Our target was a PadR N-terminal domain-containing transcription regulator from Bacillota, possibly just one domain of the full protein.

Here is its sequence: MRKSELLKGSTEMVLLSILKNRDMYGYEIIEELKRISDGYLIFKEGMLYPALKKLEEKELVKSYWRDSLEGPSRKYYYITKNGVRELKEQITEWELFHEIFNKVVHHQK

The site lay across a set of strands rich in aromatic side chains, along with the charged loops and helical edges around them. Against it we had an antibody Fv.

The starting sequences were these: VH: QVQLVQSGAEVKKPGASVKVSCKAFGYTFTNRNIHWVRQAPGQGLEWVGWIETADGSTNYAQKFQGRVTMTRDTSISTAYMELSRLRSDDTAVYYCAREFGPYGYLNIWGQGTMVTVSS VL: DIQMTQSPSSVSASVGDRVTIACRASESISNYLNWYQQRPGKAPQLLIYAASKLQSGVPSRFSGSGSGTDFTLTINSLQPEDFATYYCQQFQRGMATFGGGTKLEIK

Predicted starting complex, target first:
């Protein structure tokens, strides 16, 4: 299965895309990705938090603590202005890659 | 019982700094974040920034980046906002407000501190 | 920063009237929009949070609606005590922004 290789190369783009919609804490990110992908994208905490840490180190996301109505305080993540700019560039490059890849795969005529 | 009490009015010259305090009563200070909002005479509300009272992390509105510093002292349940290089258009009432819940709403407000900047 | 545009800037209305105030965000803020009432000389007070949920103690003549970028505050059957300025406020991207305010004057 090549799912893990595709996901590995797309993890930043996926996370920046979901956080562009709204600020989320880790559990929300996992559940929302599972929901919009119909169960295809299942991020575990061991994959999610190292990726979020990398995005923070690049200043593409930031975080803050917020009190919860029904439990402990949660660490929310949000996309920065640099993150929005980077996301646009990554989407553009991915779309080009996908177009070229399809030409190569179907190049038999 | 739950309240935020701010320091008194200040009159400053252009170029000076001001530090406004906001003391919390009736709740655990480090459980709720503090926002600062200002209002110039006859004008609307303008968000200055916020501080996470538990660890001291801050976010500032872009307009104030580089001129505002927000701090807190958890031992006396007090938040501070310092604004430097004051100009006449910094004349305003400065409010502190307590955040509650996940939607970023401000449910308890201090009484406001008038800061007047004049030559 | 996300810009909040509030309209109208002022309204004159009579007791018993229905008043609608609009707030528009420059980008989607989901339902992270809150409404405040500020009486002259007082600190603001929360009216509505999460676009449509009434704060405890707020009369049922106040209602909020909207999602995404377009939001409204409606006051049904305006009362004399509703003379105030009203502000919308968003919270996304770890930051807040207020609308410019709507001053409600009672004829």
């Amino acid at each position: 299965m090549r799912k893990s290789e595709l996901l590995k190369g797309s993890t930043e783009m996926v996370l920046l895309s979901i956080l562009k919609n709204r600020d989320m804490y880790g559990y929300e990110i996992i559940e929302e990705l599972k929901r919009i992908s119909d169960g295809y994208l299942i991020f575990k905490e061991g994959m999610l938090y190292p990726a979020l840490k990398k995005l923070e180190e690049k200043e593409l996301v930031k975080s803050y603590w917020r009190d919860s109505l029904e439990g402990p305080s949660r660490k929310y993540y949000y996309i920065t202005k640099n993150g929005v700019r980077e996301l646009k560039e990554q989407i553009t490059e991915w779309e080009l890659f996908h177009e070229i890849f399809n030409k190569v795969v179907h190049h038999q005529k | 019982q739950v309240q935020l009490v701010q320091s008194g009015a200040e009159v400053k010259k252009p170029g000076a700094s001001v530090k406004v305090s906001c003391k919390a009563f009736g709740y655990t200070f480090t459980n709720r974040n503090i926002h600062w909002v200002r209002q110039a005479p006859g004008q609307g509300l303008e968000w200055v920034g916020w501080i996470e009272t538990a660890d001291g992390s801050t976010n500032y509105a872009q307009k104030f980046q580089g001129r505002v510093t927000m701090t807190r002292d958890t031992s006396i349940s007090t938040a501070y906002m310092e604004l430097s290089r004051l100009r006449s258009d910094d004349t305003a009432v400065y409010y502190c407000a307590r955040e509650f819940g996940p939607y970023g709403y401000l449910n308890i407000w201090g009484q406001g501190t008038m800061v007047t900047v004049s030559s | 920063d996300i810009q909040m545009t509030q309209s109208p800037s002022s309204v004159s209305a009579s007791v018993g009237d229905r008043v609608t105030i609009a707030c528009r965000a420059s980008e989607s803020i989901s339902n992270y929009l809150n409404w405040y009432q500020q009486r002259p000389g007082k600190a603001p007070q929360l009216l509505i949070y999460a676009a449509s949920k009434l704060q405890s103690g707020v009369p049922s003549r106040f209602s909020g609606s909207g999602s995404g970028t377009d939001f409204t505050l409606t006051i049904n059957s305006l009362q004399p005590e509703d003379f105030a300025t009203y502000y919308c406020q968003q919270f996304q991207r770890g930051m807040a922004t207020f609308g410019g305010g709507t001053k409600l004057e009672i004829k």

Every complex you will hear about was modelled, and every binding outcome was a prediction from those models, not a measurement. I will mark the antibody's heavy and light chains with H: and L:, and leave target residues without a prefix. Numbering runs sequentially along each chain.

At the start, H:W50 and H:E52 rested against Y64, and H:N33 hydrogen-bonded to the backbone of W65. Salt bridges joined H:E99 to R66 and H:R32 to D67, while H:F100 and H:P102 covered L69. From the light chain, L:Q92, L:R93 and L:G94 held D23 through hydrogen bonds. This design was the current lead as the trials began, and each trial was built on and compared with the lead of the moment.

The first trial made two mutations in CDR-H3, H:E99N and H:Y103E, and the variant ranked lower than the start. H:E99 had paired with R66, which H:Y103 only grazed. The new complex could not be modelled reliably, but neutral asparagine cannot form a salt bridge, and an acid at H:103 apparently did not compensate.

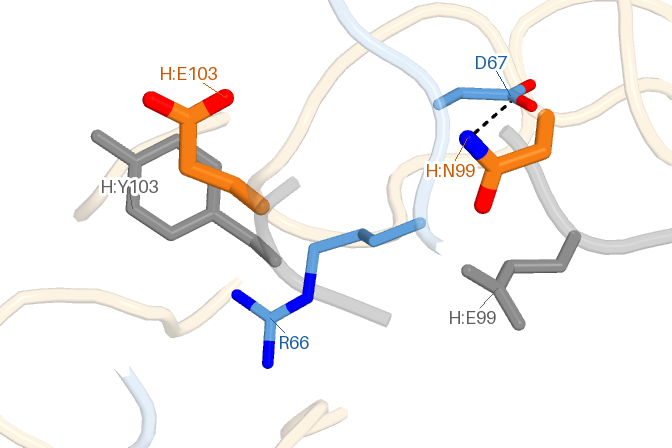
H:E99N and H:Y103E are shown near R66 and D67, with old side chains in gray, new ones in orange and target residues in blue. Throughout, dashed lines are the polar contacts of just the one model drawn; the text goes by what most predictions agree on, which may be fewer bonds.

Next came H:A54R and H:D55N in CDR-H2. Predicted affinity rose, and this became the current lead. Neither original residue had kept a contact with the target, whereas H:R54 now lay against W65 and H:N55 brushed it. Arginine's long chain and flat tip suit an aromatic ring, which may explain the gain, although the mutations were not tested separately.

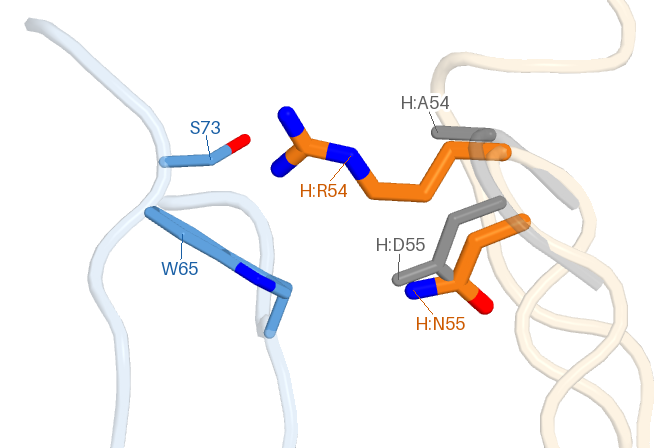
Here are H:A54R and H:D55N beside W65 and S73.

With L:F91S, in CDR-L3, the design was predicted to bind far more tightly and took over as the current lead. Phenylalanine had pressed against Y64 and R66; serine instead hydrogen-bonded to R66 through its own backbone. H:E99 settled against R66 and L:Q92 against D23, although H:P102 lost its backbone hydrogen bond to R66. Removing the bulky ring plausibly let the neighbours fit more closely.

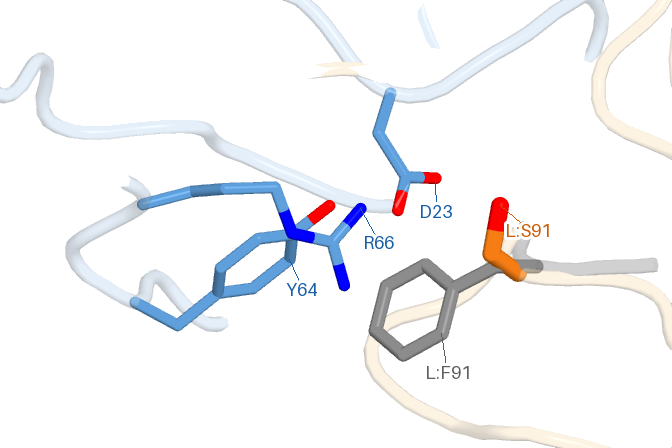
L:F91S appears with D23, Y64 and R66.

The CDR-H3 mutation H:P102I underperformed in silico, so proline stayed. Proline had leaned on L69, while isoleucine met S68 instead. The rigid ring may hold this loop in a shape that suits the leucine, something another hydrophobic side chain need not do.

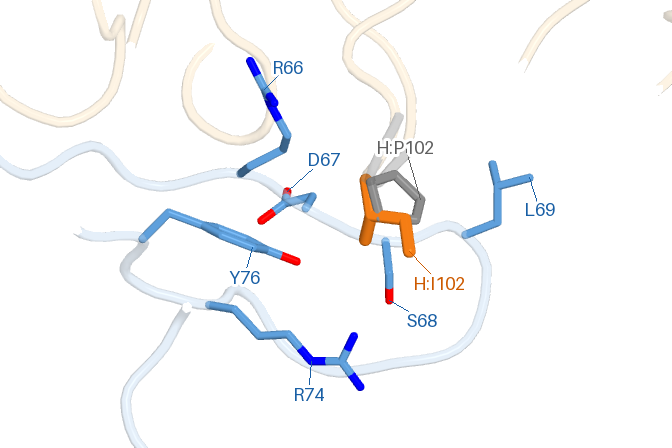
This view shows H:P102I beside the stretch from R66 to L69.

Trial five combined H:W50T in CDR-H2 with L:R93W in CDR-L3, for a large predicted loss. H:W50 had lain against Y64 and R66, and threonine kept hold of neither. L:W93 retained the backbone hydrogen bond to D23 but traded I79 for Y78. Meanwhile, L:Q92 lost its packing with R22 and its bond to the D23 backbone, and H:R32 its packing with D67. Either mutation could have been responsible.

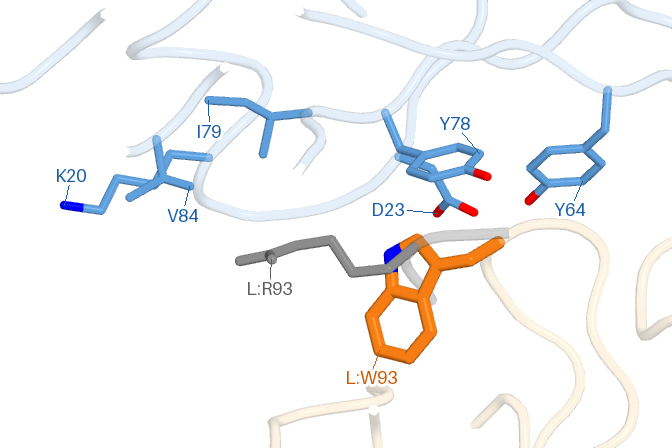
L:R93W is drawn with nearby residues including D23, Y78 and I79.

Then H:N55D restored the CDR-H2 aspartate, alongside L:R93H. This pair ranked far below the current lead. Beforehand, H:N55 had only skimmed W65, while L:R93 bonded to D23 and reached I79. Histidine may be too short for that reach, but with no trustworthy model of the variant, the cause remained open.

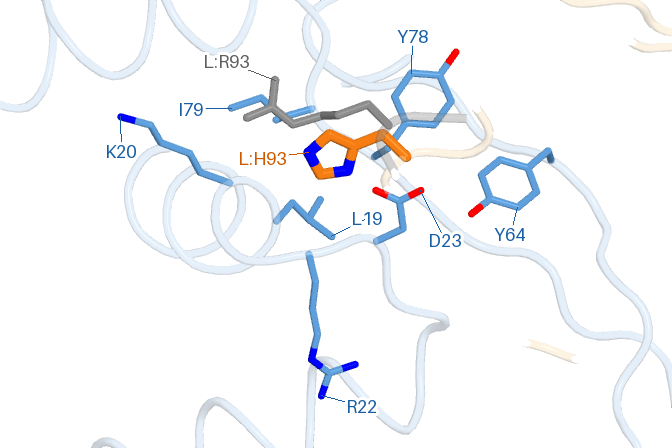
L:R93H is laid onto the earlier design's pose, near D23, Y78 and I79.

After H:R54M and L:S91Q, predicted affinity was about unchanged, and the current lead stood. Methionine lay against W65 as arginine had, and glutamine offered R66 a side-chain hydrogen bond in place of serine's backbone one. Unless opposing effects cancelled, this suggests that H:54 did not need a charge and that L:91 had room for a longer polar residue.

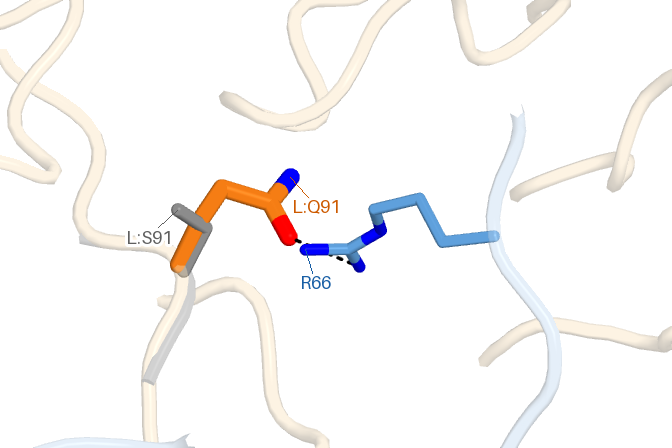
Here L:S91Q is seen with R66.

Trial eight paired H:N31K in CDR-H1 with H:E99Q in CDR-H3, and predicted affinity fell steeply. H:N31 had been at the fringe of D67, while H:E99 both nestled against R66 and balanced its charge. No dependable binding arrangement emerged. Both variants that neutralised H:99 fared worse, pointing to a need for the acid, though each carried a second mutation.

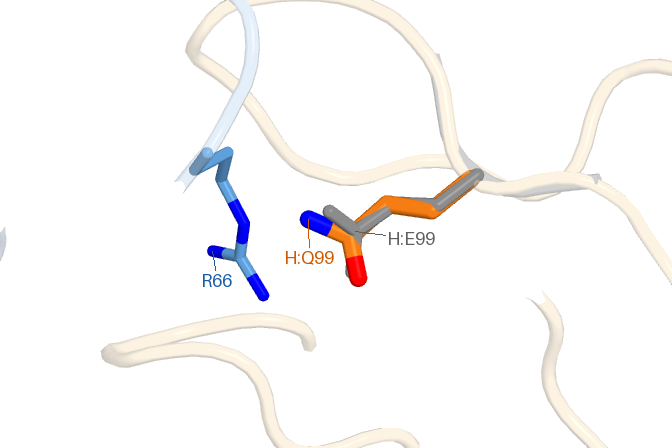
H:E99Q is shown by R66, with the variant placed on the earlier design's pose.

H:W50G, alone in CDR-H2, was predicted to bind far more weakly. Glycine gave up the tryptophan's contacts with Y64 and R66, and the antibody shifted on the target. H:E52 slid from Y64 to W65, H:N33 lost its hydrogen bond, and H:E99 lost its packing with R66. New contacts from L:R93 to D23 and Y64 did not make up for this. The broad ring seemed to seat the whole interface.

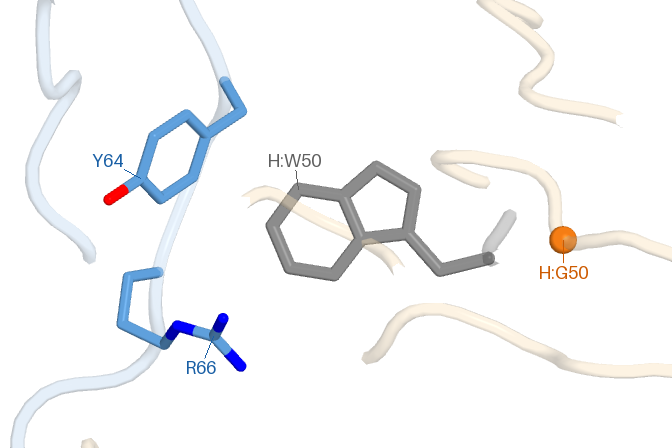
H:W50G is pictured with Y64 and R66.

On the light chain, L:Y32R in CDR-L1 and L:G94V in CDR-L3 together underperformed badly in silico. The tyrosine had made only glancing contact with R22, and the glycine backbone had bonded to D23. The variant's placement was uncertain, so I can only suggest that arginine repelled R22, or that branched valine distorted the loop beside D23.

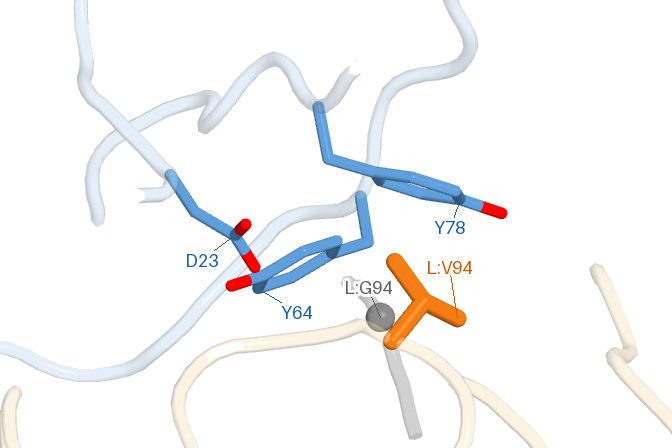
L:G94V is superimposed on the earlier design's pose, with D23, Y64 and Y78.

Trial eleven, H:R32H in CDR-H1, brought a predicted gain and was carried forward. Histidine stayed against D67 but gave up arginine's salt bridge, while elsewhere the framework residue L:D1 formed one with K81. A more compact side chain may have let the antibody settle differently; the local contacts alone did not explain the improvement.

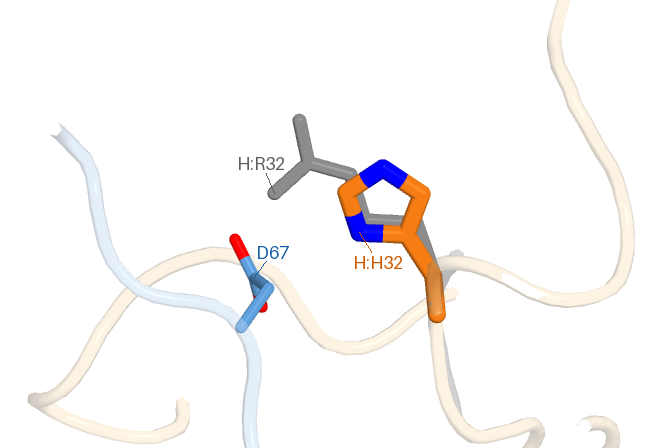
This close-up shows H:R32H and D67.

With H:R54W in CDR-H2 and H:P102S in CDR-H3, the design ranked far lower. The original residues had met W65 and L69 respectively, and their replacements could not be located with confidence. A second setback on replacing proline fitted its proposed role in shaping the loop, but a bulky tryptophan beside W65 could also have been to blame.

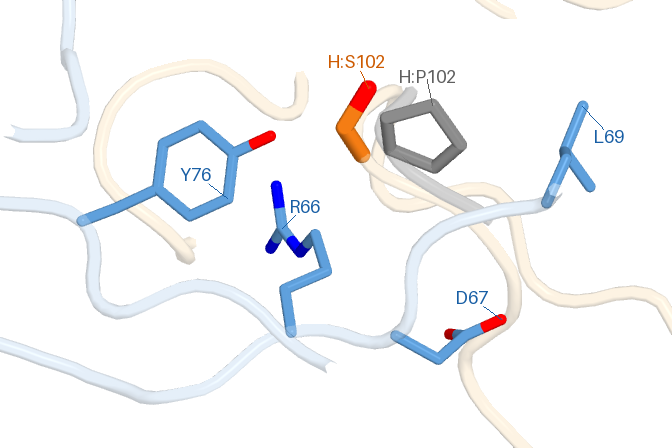
H:P102S is overlaid on the earlier design's pose, among R66, D67, L69 and Y76.

H:E52V, in CDR-H2, produced a large predicted loss. Glutamate had rested against Y64 and hydrogen-bonded to the W65 backbone; valine simply leaned on W65. The antibody moved, breaking the bond from H:N33 to W65 and the packing of H:R54 with W65 and H:E99 with R66, although L:R93 gained a salt bridge to D23. This position probably needed both length and a polar tip.

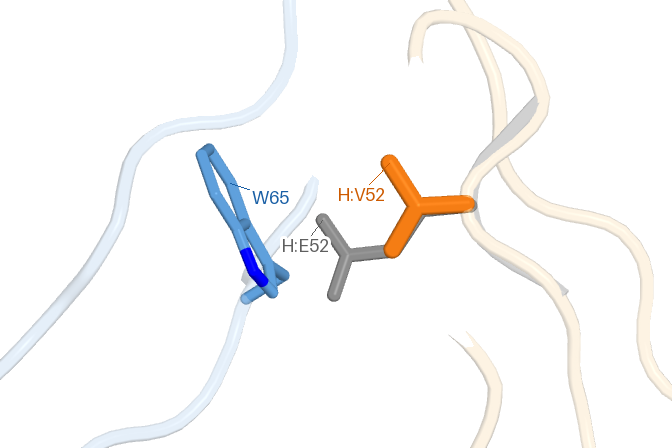
H:E52V is shown at W65, with the old binder laid onto the new pose.

Back in CDR-L3, L:S91M was predicted to bind more weakly than the current lead. The backbone hydrogen bond to R66 gave way to a faint contact, even as L:S30 picked up R22. Set beside phenylalanine, serine and glutamine, this suggested that polar residues suited the surroundings of the charged R66 better than large greasy ones.

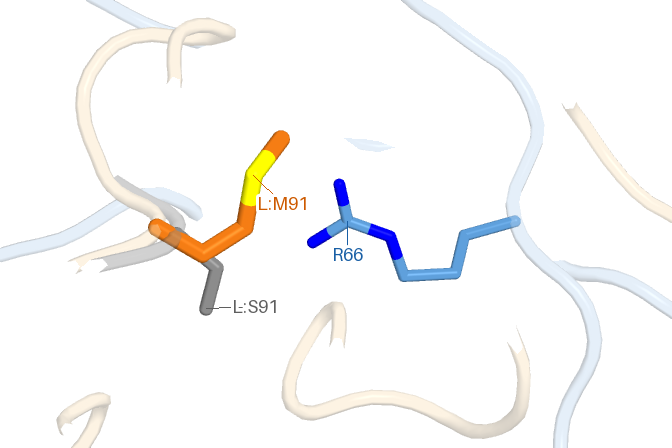
L:S91M is drawn next to R66.

Trial fifteen introduced H:G104W in CDR-H3 and L:Q92K in CDR-L3, and predicted affinity fell sharply. The glycine had sat just within reach of R66, while the glutamine had fitted against R22 and D23 and bonded to the latter's backbone. Modelling gave no clear complex. Crowding by tryptophan and repulsion between lysine and R22 were both plausible.

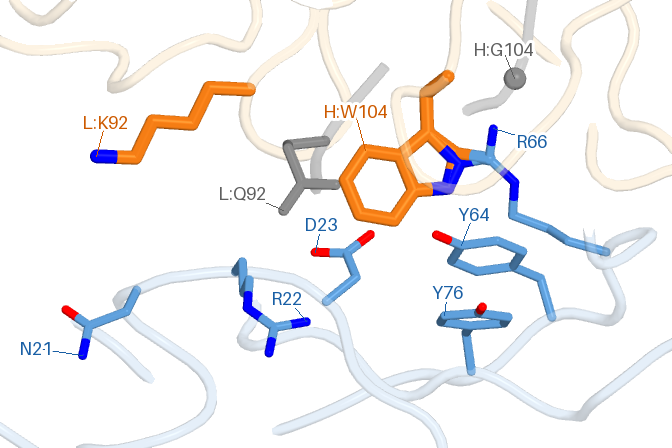
H:G104W and L:Q92K appear with residues including R22, D23 and R66.

The CDR-H2 mutation H:N59S ranked about level with the current lead and was not kept. Asparagine had hydrogen-bonded to Y78, and the shorter serine made no lasting contact. That bond apparently contributed little, perhaps because water could satisfy the tyrosine equally well.

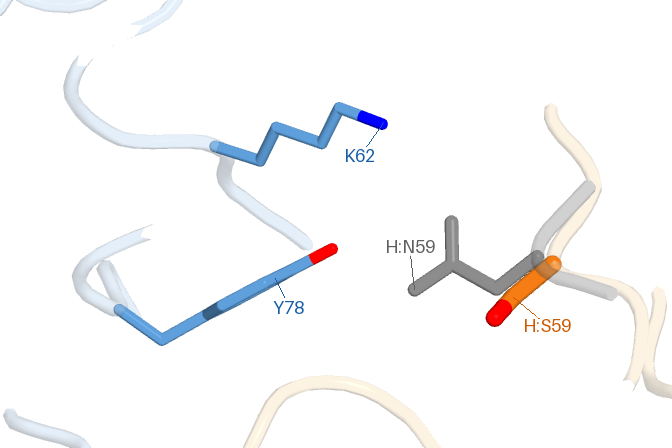
Here is H:N59S with K62 and Y78.

H:N31R in CDR-H1, together with H:Y105Q in CDR-H3, outperformed the current lead in silico and replaced it. Where asparagine had hardly reached D67, arginine formed a salt bridge, and a close approach between the like charges of H:E99 and D67 disappeared. Neither residue at H:105 engaged the target steadily. Better charge pairing was the visible explanation, though an indirect effect of the glutamine could not be excluded.

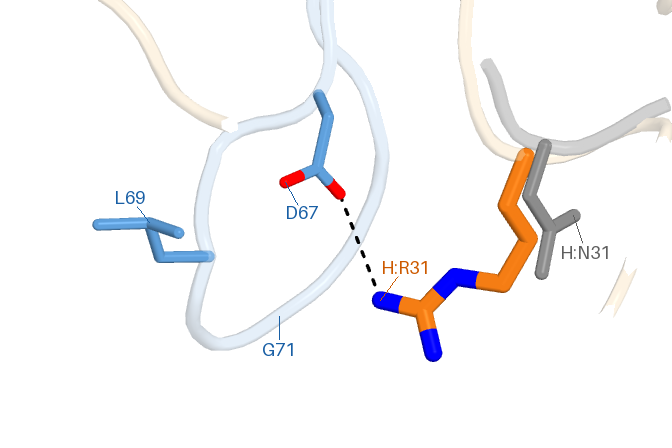
H:N31R is shown alongside D67, L69 and G71.

Trial eighteen joined H:N59V in CDR-H2 to L:R93E in CDR-L3, and the result ranked far lower. Valine dropped the hydrogen bond to Y78; glutamate kept the backbone bond to D23 but left I79. The framework residue H:Q62 also lost its bond to K81. Since serine had shed the Y78 bond harmlessly, suspicion fell on the new acid near D23, though valine was never tried alone.

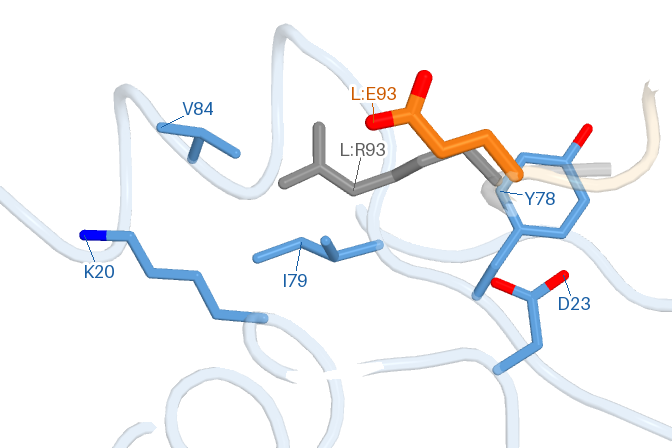
L:R93E is seen among K20, D23, Y78, I79 and V84.

The best design overall was therefore the one from trial seventeen, which ranked far above the start. It carried H:N31R, H:R32H, H:A54R, H:D55N, H:Y105Q and L:F91S, and its interface was modelled with confidence.

Its sequences were these: VH: QVQLVQSGAEVKKPGASVKVSCKAFGYTFTRHNIHWVRQAPGQGLEWVGWIETRNGSTNYAQKFQGRVTMTRDTSISTAYMELSRLRSDDTAVYYCAREFGPYGQLNIWGQGTMVTVSS VL: DIQMTQSPSSVSASVGDRVTIACRASESISNYLNWYQQRPGKAPQLLIYAASKLQSGVPSRFSGSGSGTDFTLTINSLQPEDFATYYCQQSQRGMATFGGGTKLEIK

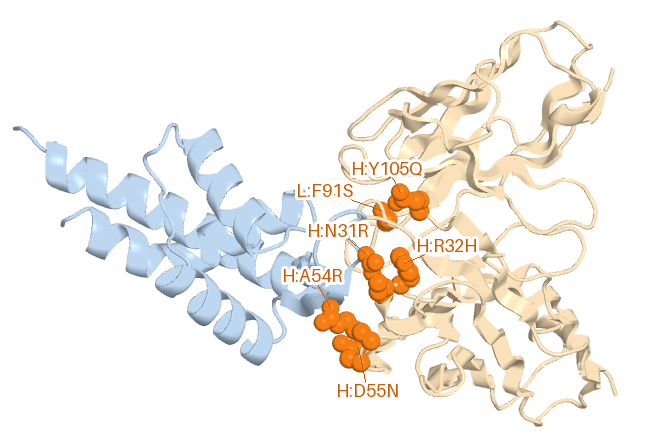
The whole final complex is shown with the target in pale blue, the binder in pale orange and side chains that differ from the start as orange spheres.

So what did this target want from a binder? Along Y64, W65 and R66, the predictions favored a broad aromatic ring at H:50, a long hydrogen-bonding side chain at H:52, a polar residue at L:91 and probably an acid at H:99. Around that core, they favored histidine at H:32 against D67 and proline at H:102 against L69. Paired mutations also supported arginine at H:31 for D67 and a long, flexible side chain at H:54 for W65.

At the D23 loop, the predictions favored leaving L:Q92, L:R93 and L:G94 intact, although each was changed only in company. The things to avoid were shrinking H:50, putting a short hydrophobic residue at H:52 or a large one at L:91, and, less certainly, neutralising the partner of R66 or bringing like charges up to R22 and D23.